# A Cytidine Deaminase Surface and Its Minibinder: Worked Problems

A phenylalanine sits on a helix with a lysine directly after it in sequence and arginines close by, so one small patch offers both a greasy aromatic ring and positive charge. The target is cytidine deaminase from Chloroflexota (the chain shown may be one domain of it), and the binder is an 88-residue minibinder.

Target: MEITQEEKAELIQRALEARKYVYAPYSNYAVGAALLTESGDIFHGVNVENASYPLSMCAERNAVFKSISRGHKKFKAIVVATENGGSPCGACRQVLSEFGLHTLVITVNGEGQPTLETTVGDLLPDAFRPQDLPTV

Starting binder: DSPEELAERAVKKVLRRVKREYLKGEPYKPVVQWEYDSATLFILTKDAMFMLDIAPEEEGVFRVVMLISYLDGGEFLEEFFVDLNKDN

This is the structural model for those sequences.
Amino acid sequence: MEITQEEKAELIQRALEARKYVYAPYSNYAVGAALLTESGDIFHGVNVENASYPLSMCAERNAVFKSISRGHKKFKAIVVATENGGSPCGACRQVLSEFGLHTLVITVNGEGQPTLETTVGDLLPDAFRPQDLPTV
Amino acid sequence: DSPEELAERAVKKVLRRVKREYLKGEPYKPVVQWEYDSATLFILTKDAMFMLDIAPEEEGVFRVVMLISYLDGGEFLEEFFVDLNKDN
Repeated sequence: MEITQEEKAELIQRALEARKYVYAPYSNYAVGAALLTESGDIFHGVNVENASYPLSMCAERNAVFKSISRGHKKFKAIVVATENGGSPCGACRQVLSEFGLHTLVITVNGEGQPTLETTVGDLLPDAFRPQDLPTV
Repeated sequence: DSPEELAERAVKKVLRRVKREYLKGEPYKPVVQWEYDSATLFILTKDAMFMLDIAPEEEGVFRVVMLISYLDGGEFLEEFFVDLNKDN
């Protein structure tokens, strides 16, 4: 599913602005995310680090949590903004895959320039699926 | 109050409730992501991360969806409401 240039520009702007709310005292690496639902709603998230590192929350998962908590389970696109335009981590790719492989993933750098435009499916071609869980 | 001021009051009331019911004097760090009329509240402790979506439900009432992730992998999900016109 494609998004309009206006939608893309708004998502980029929101992902960049969200970074001002990050809590990243250990890495000093700010990540902002903006998630567009199929209904046209936008939810943004930021990374929040914890001294107990396994408890840290990535920006993408934060945005997904907000969307789901408000009843929106179908996604069109997510923009992830970092200083250098890095890709989502494997755990975040897995979380996104639960809600569809067609979701667009756009990464941008600190100036808002796209560095990657793809889908969740292309980032995670052998996605873990519920039928791959062992049965008891 | 403006939507932003109502959200600030809601966050304070939610934090008081979480402190009372879950934190029990434990050291913690609140982190807030503000929106126009809502907020996401994170509460960082040594062994848990609280993530709370705080959004208006109706006049003076906020719906809160709370996820607590524990260091041991356990998770707890709760929904509750905060009424700005009540003392609780």

That phenylalanine is the target's Phe65, followed by Lys66, with Arg61 and Arg70 on either side. Nearby strands and loops add Tyr23, His44, Val48 and Asn50. Each mutant below is made from the running best, which at first is the starting binder. All structures and outcomes here are computed, not measured, so experiments could disagree.

## 1. L6K

**Problem:** The edit L6K swaps a greasy side chain for a positively charged one on the binder's first helix. What does it do to the predicted strength of the complex?

**Solution:** Nothing notable, by prediction, so the running best is unchanged. Leu6 has no steady contact with the target, and neither does Lys6. The likely reason for the neutral result is simply that this position lies outside the interface.

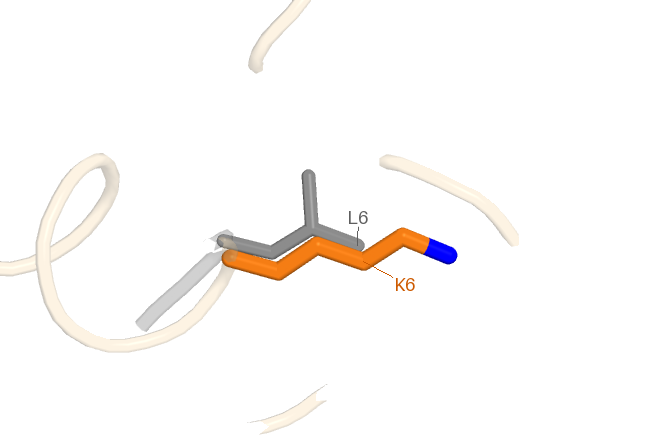
Close-up of L6K, with the old side chain gray and the new one orange; no target residue is close enough to be drawn. Here and below, any dashes link polar atoms that lie close in one sampled model; the text goes by what most predictions agree on, which may be fewer bonds.

## 2. A48Y

**Problem:** The edit A48Y puts a large aromatic side chain on the binder's third strand, near the target's Asn50 and Leu55. Predict its outcome on complex formation with the target.

**Solution:** Complex formation is predicted to be favoured, and the mutant becomes the running best. Ala48 only grazes Asn50 and Leu55, and Tyr48 is listed with the same light contacts. Elsewhere, the binder's Asp53 loses a hydrogen bond to Ser69. The contacts therefore don't account for the gain; the ring's greater size beside Leu55 may contribute.

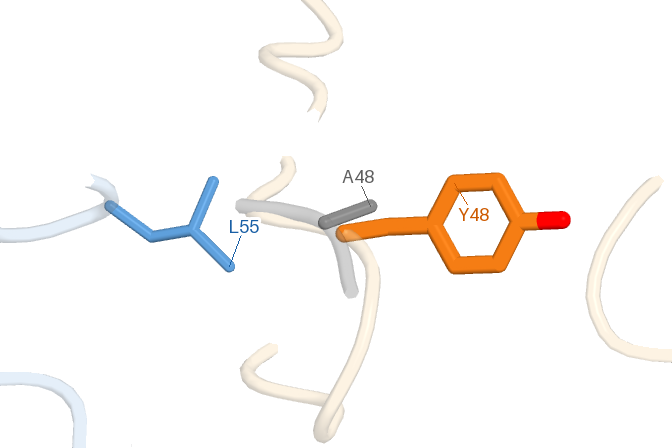
Close-up of A48Y, with the target's Leu55 drawn.

## 3. Y48S

**Problem:** The edit Y48S replaces that tyrosine with a small polar side chain. Tell me plainly whether it helps or harms the binder's predicted binding.

**Solution:** It harms it, according to the model, and Tyr48 stays. Ser48 still grazes Asn50 and Leu55, so the contacts again show no difference. Read with the previous mutant, the result suggests that a bulky aromatic side chain suits this spot better than a small one, whether that is alanine or serine.

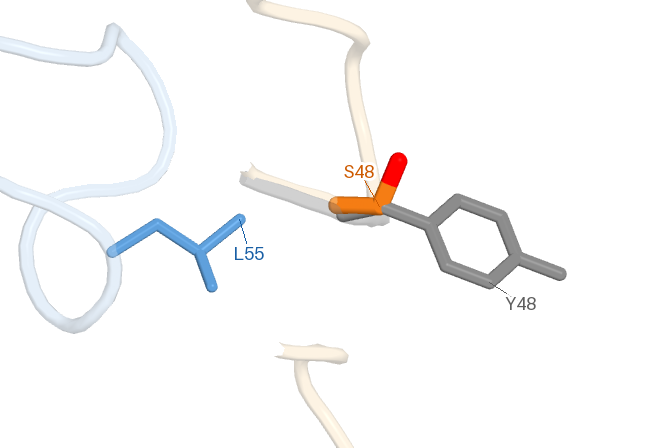
Close-up of Y48S, with the target's Leu55 drawn.

## 4. K29H + F42L

**Problem:** K29H changes a first-strand residue that lies against the target's Tyr23. F42L trims a second-strand aromatic ring that rests on Val48 and Asn62. Is the pair harmful or helpful to the predicted complex?

**Solution:** Harmful, by prediction; the running best is kept. His29 still rests on Tyr23, while Leu42 keeps Val48 but loses Asn62. Binder Gln33 also lets go of Tyr21, though Met49 gains Met57. The smaller side chain at 42 may cover less of the target, but the two edits are not separated here.

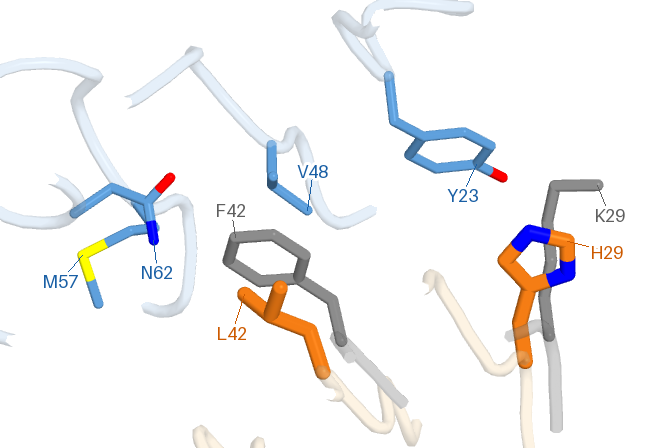
Close-up of F42L and K29H, with the target's Tyr23, Val48, Met57 and Asn62 drawn.

## 5. T40D + D53W

**Problem:** T40D adds negative charge on the second strand, near Asn62 and Lys66. D53W removes it from the third strand, where Asp53 contacts Ser69 and forms a salt bridge with Arg70. Evaluate the mutant: better, worse or equivalent as a predicted binder?

**Solution:** A far worse binder, by prediction, and it is not carried forward. The model settles on no reliable placement for it, so its new contacts can't be read. Tryptophan has no charge with which to answer Arg70, which may be part of the trouble, but the edits came together and neither can be blamed alone.

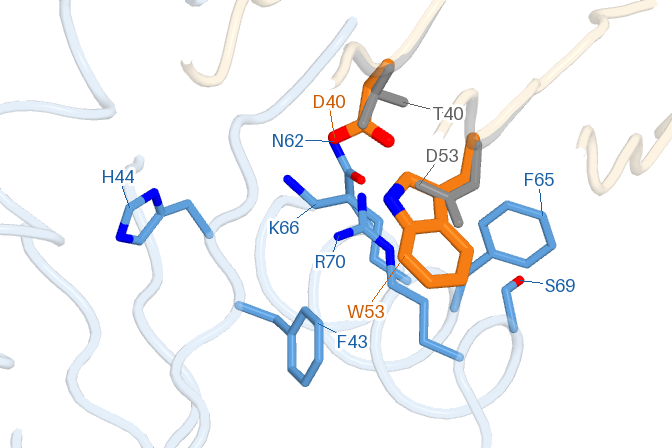
Close-up of D53W and T40D laid onto the earlier design's pose, with the target's Phe43, His44, Asn62, Phe65, Lys66, Ser69 and Arg70 drawn.

## 6. T40W + I54W

**Problem:** T40W and I54W put two large aromatic side chains where Thr40 lightly touches Asn62 and Lys66, and Ile54 lightly touches Arg70. I'd appreciate your insight: is the target predicted to be bound more firmly than by the running best?

**Solution:** No, far less firmly in the model's estimate, so the running best remains. Once more no dependable placement emerges, and the new contacts are unknown. Both original side chains are much smaller than tryptophan, so crowding is a plausible cause, shared between the two edits.

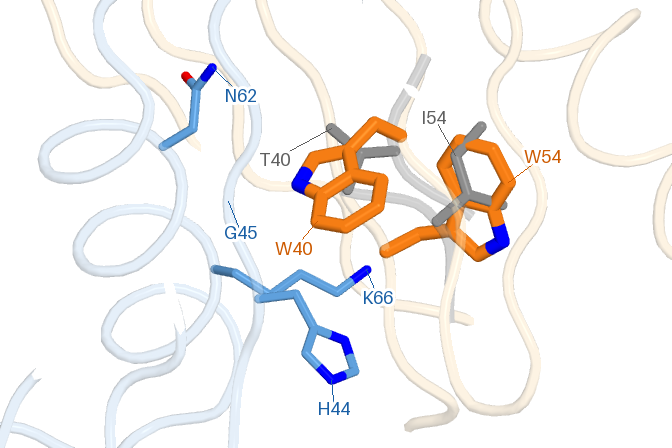
Close-up of T40W and I54W, with the target's His44, Gly45, Asn62 and Lys66 drawn.

## 7. T40Y + I54D

**Problem:** T40Y again enlarges position 40, while I54D places a negative charge near the target's Arg70. What does the pair do to the predicted strength of the complex?

**Solution:** It weakens it greatly, by prediction, and the running best stands. The placement is too uncertain to compare contacts. A negative charge near an arginine might look promising, yet the pair fails. Bulk at 40 is a possible cause, as is the loss of a greasy side chain at 54.

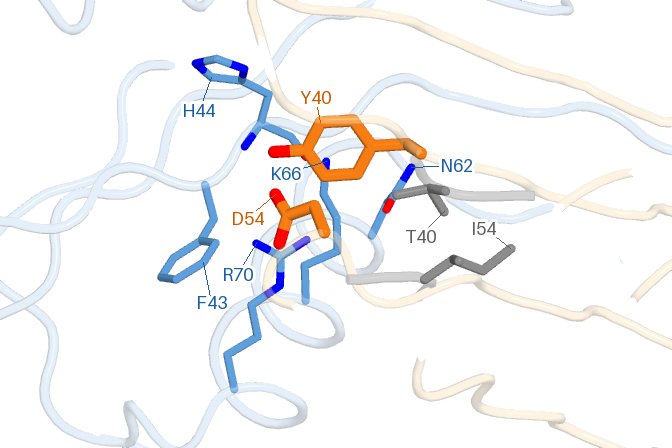
Close-up of T40Y and I54D laid onto the earlier design's pose, with the target's Phe43, His44, Asn62, Lys66 and Arg70 drawn.

## 8. D53Q

**Problem:** D53Q is a single edit on the third strand, exchanging a negatively charged side chain for a neutral, polar one. Predict its outcome on complex formation with the target.

**Solution:** Complex formation is predicted to be disfavoured, and Asp53 is retained. Gln53 still touches Ser69 but loses both the packing and the salt bridge with Arg70. Binder Gln33 also loses contacts with Tyr21, His44 and Asn62, while Thr40 gains Lys66. Since the edit stands alone, the missing negative charge opposite Arg70 is a reasonable explanation.

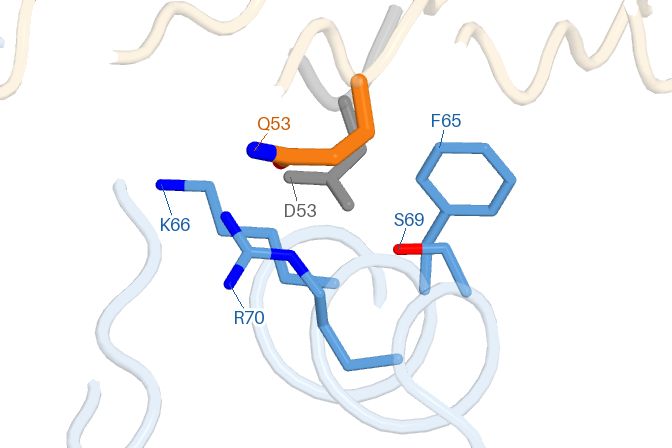
Close-up of D53Q, with the target's Phe65, Lys66, Ser69 and Arg70 drawn.

## 9. F42I

**Problem:** F42I, also a single edit, replaces the second-strand phenylalanine with a smaller, non-aromatic but still greasy side chain. Does it help or harm predicted binding?

**Solution:** It harms it severely, by prediction, and Phe42 stays. In the running best, Phe42 rests on Val48 and Asn62; the mutant has no trustworthy placement to set against that. Greasiness alone seems not to be enough here, and the ring's size and shape probably matter.

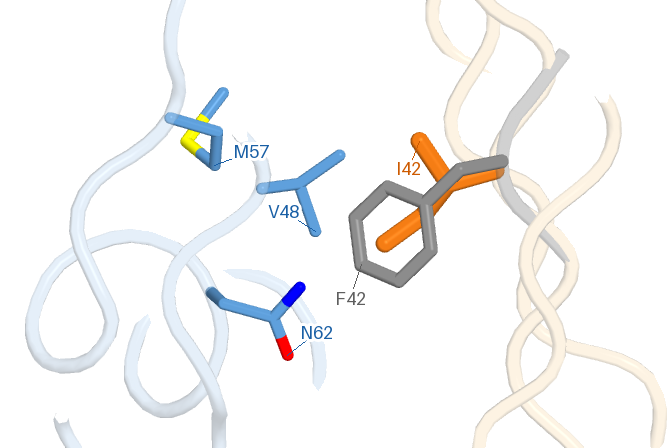
Close-up of F42I, with the target's Val48, Met57 and Asn62 drawn.

## 10. L44E + D53N

**Problem:** L44E brings a negative charge to a second-strand position that rests on Tyr23 and Val48. D53N removes the charge facing Arg70. Is the pair harmful or helpful to the predicted complex?

**Solution:** Harmful, and by a large margin in the prediction; neither edit is kept. The mutant's placement is unreliable, so its contacts stay unread. A charged side chain fits poorly against greasy Val48, and asparagine can't replace the salt bridge to Arg70. Either could contribute.

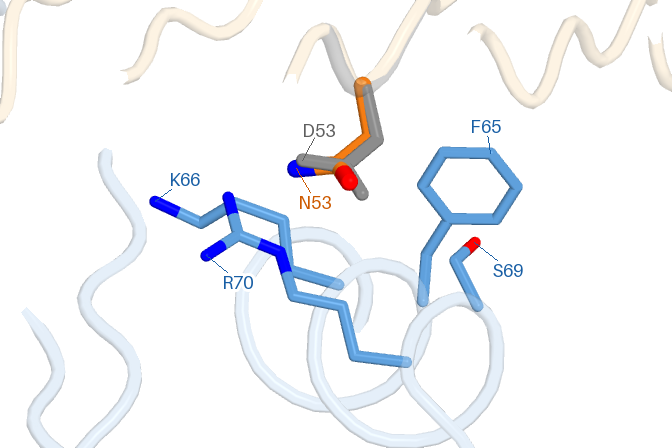
Close-up of D53N laid onto the earlier design's pose, with the target's Phe65, Lys66, Ser69 and Arg70 drawn.

## 11. Y36D + L44I

**Problem:** Y36D places a negative charge in a loop where Tyr36 has no steady target contact. L44I swaps one greasy side chain for another of similar size. Better binder, worse binder or equivalent?

**Solution:** A better binder, by prediction, and both edits join the running best. Ile44 keeps Tyr23 and Val48 and adds Asn50, while Asp36 has no steady contact yet. Elsewhere, Met49 gains Met57 and Asp53 regains its hydrogen bond to Ser69. The fuller contact at 44 may help, but the edits' shares are unknown.

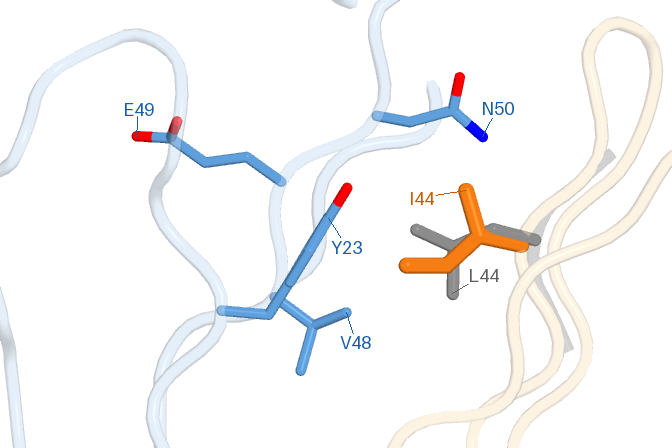
Close-up of L44I, with the target's Tyr23, Val48, Glu49 and Asn50 drawn.

## 12. Q33S + G74S

**Problem:** Q33S shortens a first-strand polar side chain that touches Tyr21 and His44. G74S alters a fifth-strand residue with no steady target contact. Is the target now predicted to be held more firmly than by the running best?

**Solution:** Yes, much more firmly by prediction, and both edits are carried forward. Ser33 keeps Tyr21 and a hydrogen bond to His44 and gains Val46, but loses the bond to His44's backbone. Binder Glu35 now makes that backbone bond, contacts Phe43 and adds a salt bridge with Arg14. The shorter side chain at 33 may allow this, though G74S is not ruled out.

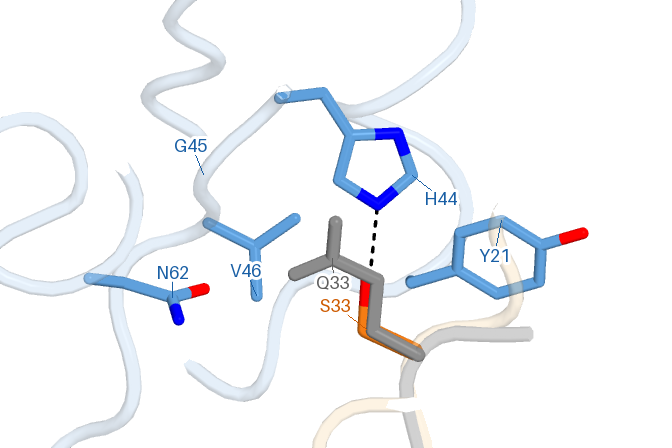
Close-up of Q33S, with the target's Tyr21, His44, Gly45, Val46 and Asn62 drawn.

## 13. E35M + L71A

**Problem:** E35M removes a first-strand negative charge that pairs with the target's Arg14 and Lys66. L71A trims a loop side chain resting on Leu55. What happens to the predicted strength of the complex?

**Solution:** It drops sharply, by prediction, and the running best is kept. Met35 still lies on Phe43 and His44 but has lost both salt bridges and the bond to His44's backbone. Ala71 only grazes Leu55. Lost charge pairing is a likely factor, though the trimmed loop residue may share the blame.

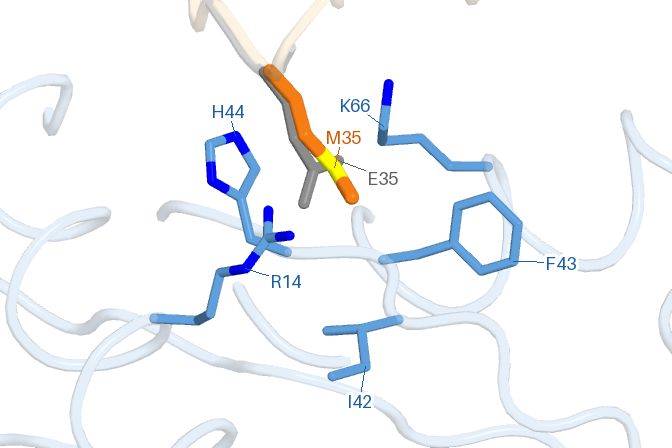
Close-up of E35M, with the target's Arg14, Ile42, Phe43, His44 and Lys66 drawn.

## 14. D36W + F42I

**Problem:** D36W replaces the loop aspartate, which in the running best forms a salt bridge with Arg14. F42I returns to the second-strand phenylalanine, now resting on Val46, Val48, Met57 and Asn62. Predict the outcome on complex formation.

**Solution:** Complex formation is predicted to be strongly disfavoured, and neither edit is kept. Trp36 has no steady target contact, and Ile42 retains only Val48. The shrunken contact at 42 fits the earlier failure of F42I alone, but losing the charge pair with Arg14 may add to the damage.

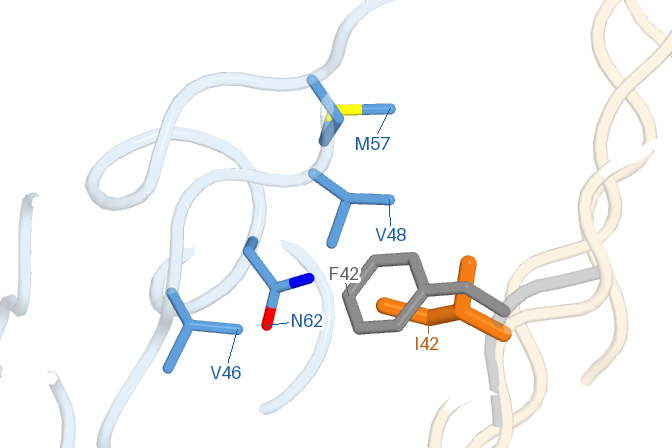
Close-up of F42I, with the target's Val46, Val48, Met57 and Asn62 drawn.

## 15. F42L + Y70F

**Problem:** F42L trims the same aromatic ring to leucine. Y70F removes a hydroxyl from a fourth-strand residue that lightly touches Leu55. Do these edits help or harm predicted binding?

**Solution:** They harm it badly in the prediction, so the running best holds. No firm placement is found, and the new contacts can't be judged. Leucine is smaller than phenylalanine and lacks its ring, which probably matters at 42, though Y70F was not tested apart.

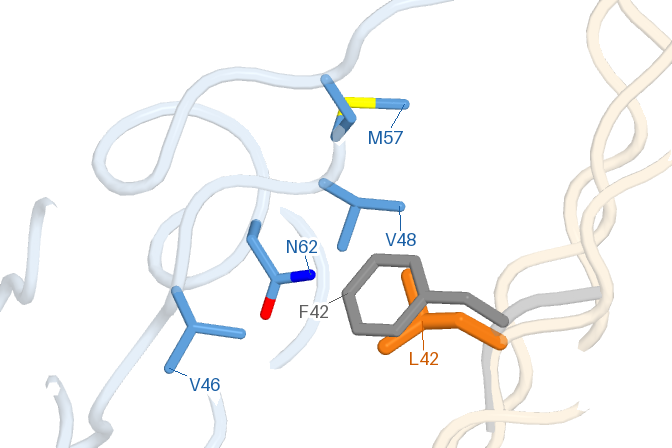
Close-up of F42L, with the target's Val46, Val48, Met57 and Asn62 drawn.

## 16. E35W + M51Q

**Problem:** E35W puts a neutral aromatic side chain where Glu35 pairs with Arg14 and Lys66. M51Q puts a polar one where third-strand Met51 rests on Met57, Asn62 and Phe65. Harmful or helpful?

**Solution:** Harmful, with a large predicted loss, and the running best is unchanged. The model offers no placement firm enough for reading contacts. The edits take away a negative charge near two positive residues and a greasy side chain beside Phe65; either loss could matter.

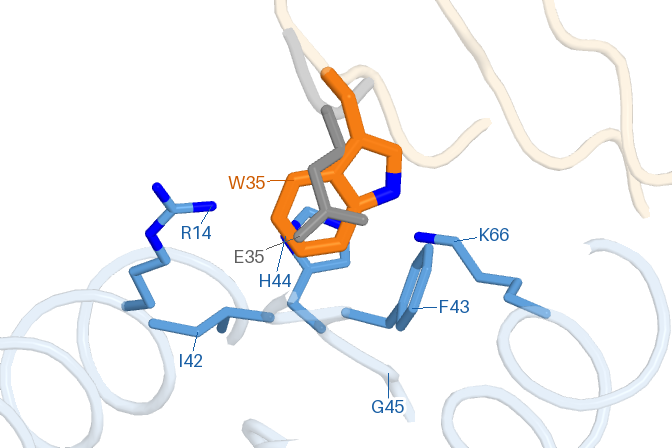
Close-up of E35W laid onto the earlier design's pose, with the target's Arg14, Ile42, Phe43, His44, Gly45 and Lys66 drawn.

## 17. M49F + M66Y

**Problem:** M49F makes a third-strand side chain on Val48 and Leu55 aromatic. M66Y does the same on the fourth strand, near Phe65. Better, worse or equivalent as a predicted binder?

**Solution:** A worse binder, by prediction, so neither edit is adopted. Phe49 keeps Val48 and Leu55 and even gains Met57, while Tyr66 still only grazes Phe65. However, Phe42 loses Met57 and Thr40 loses its hydrogen bond to Asn62. Those losses may outweigh the gain, but the contacts don't settle it.

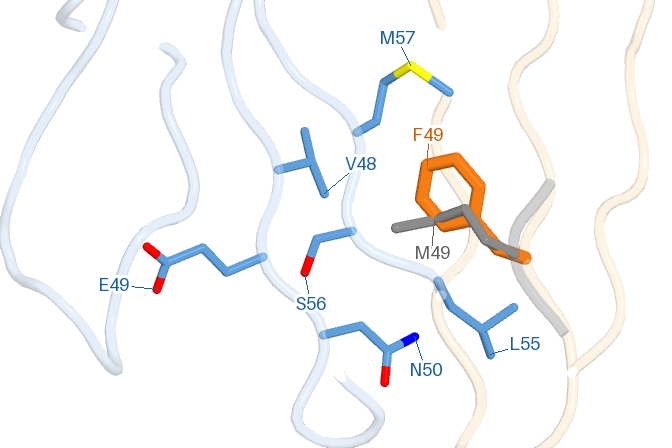
Close-up of M49F, with the target's Val48, Glu49, Asn50, Leu55, Ser56 and Met57 drawn.

## The overall best

The best design is the Q33S + G74S mutant, which also carries A48Y, Y36D and L44I. It is predicted to be far better than the starting binder, with a confidently modelled interface.

Final binder: DSPEELAERAVKKVLRRVKREYLKGEPYKPVVSWEDDSATLFIITKDYMFMLDIAPEEEGVFRVVMLISYLDGSEFLEEFFVDLNKDN

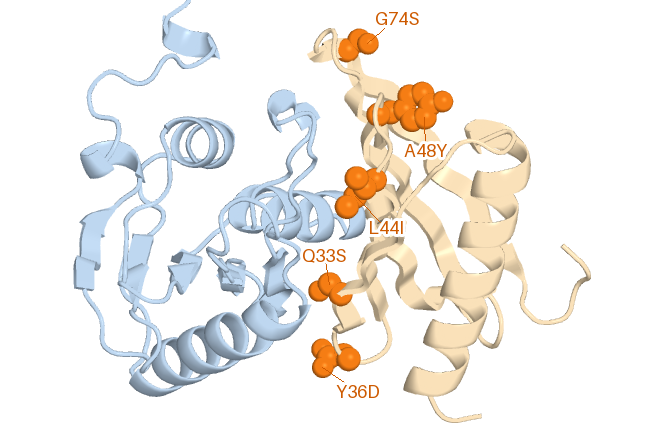
The whole final complex, with the target pale blue, the binder pale orange and the side chains that differ from the start shown as orange spheres.

## What this target wants from a binder

The predictions favor a greasy centre edged with negative charge. Position 42 calls for phenylalanine, set against Val46, Val48, Met57 and Asn62: isoleucine fails alone, and both isoleucine and leucine fail in pairs. Position 44 favors a greasy side chain against Tyr23 and Val48, with isoleucine in the best design and glutamate in a failed pair. Met51, beside Phe65, and Met49 are best left alone, though their replacements were tested only in pairs.

Around that centre, negative charge should meet the target's positive residues. Asp53 faces Arg70, and even neutral glutamine there is predicted to weaken the complex. Glu35 pairs with Arg14 and Lys66, and both neutral replacements fail, though always with a partner edit. Asp36 can also reach Arg14.

Size matters too. Position 48 favors tyrosine over alanine or serine, for reasons the contacts don't show. Serine at 33 accompanies the largest gain, with G74S sharing the credit. Thr40 is safest kept, since aspartate, tryptophan and tyrosine all appear in failed pairs. Above all, avoid shrinking Phe42 or neutralizing Asp53, the two warnings backed by single edits.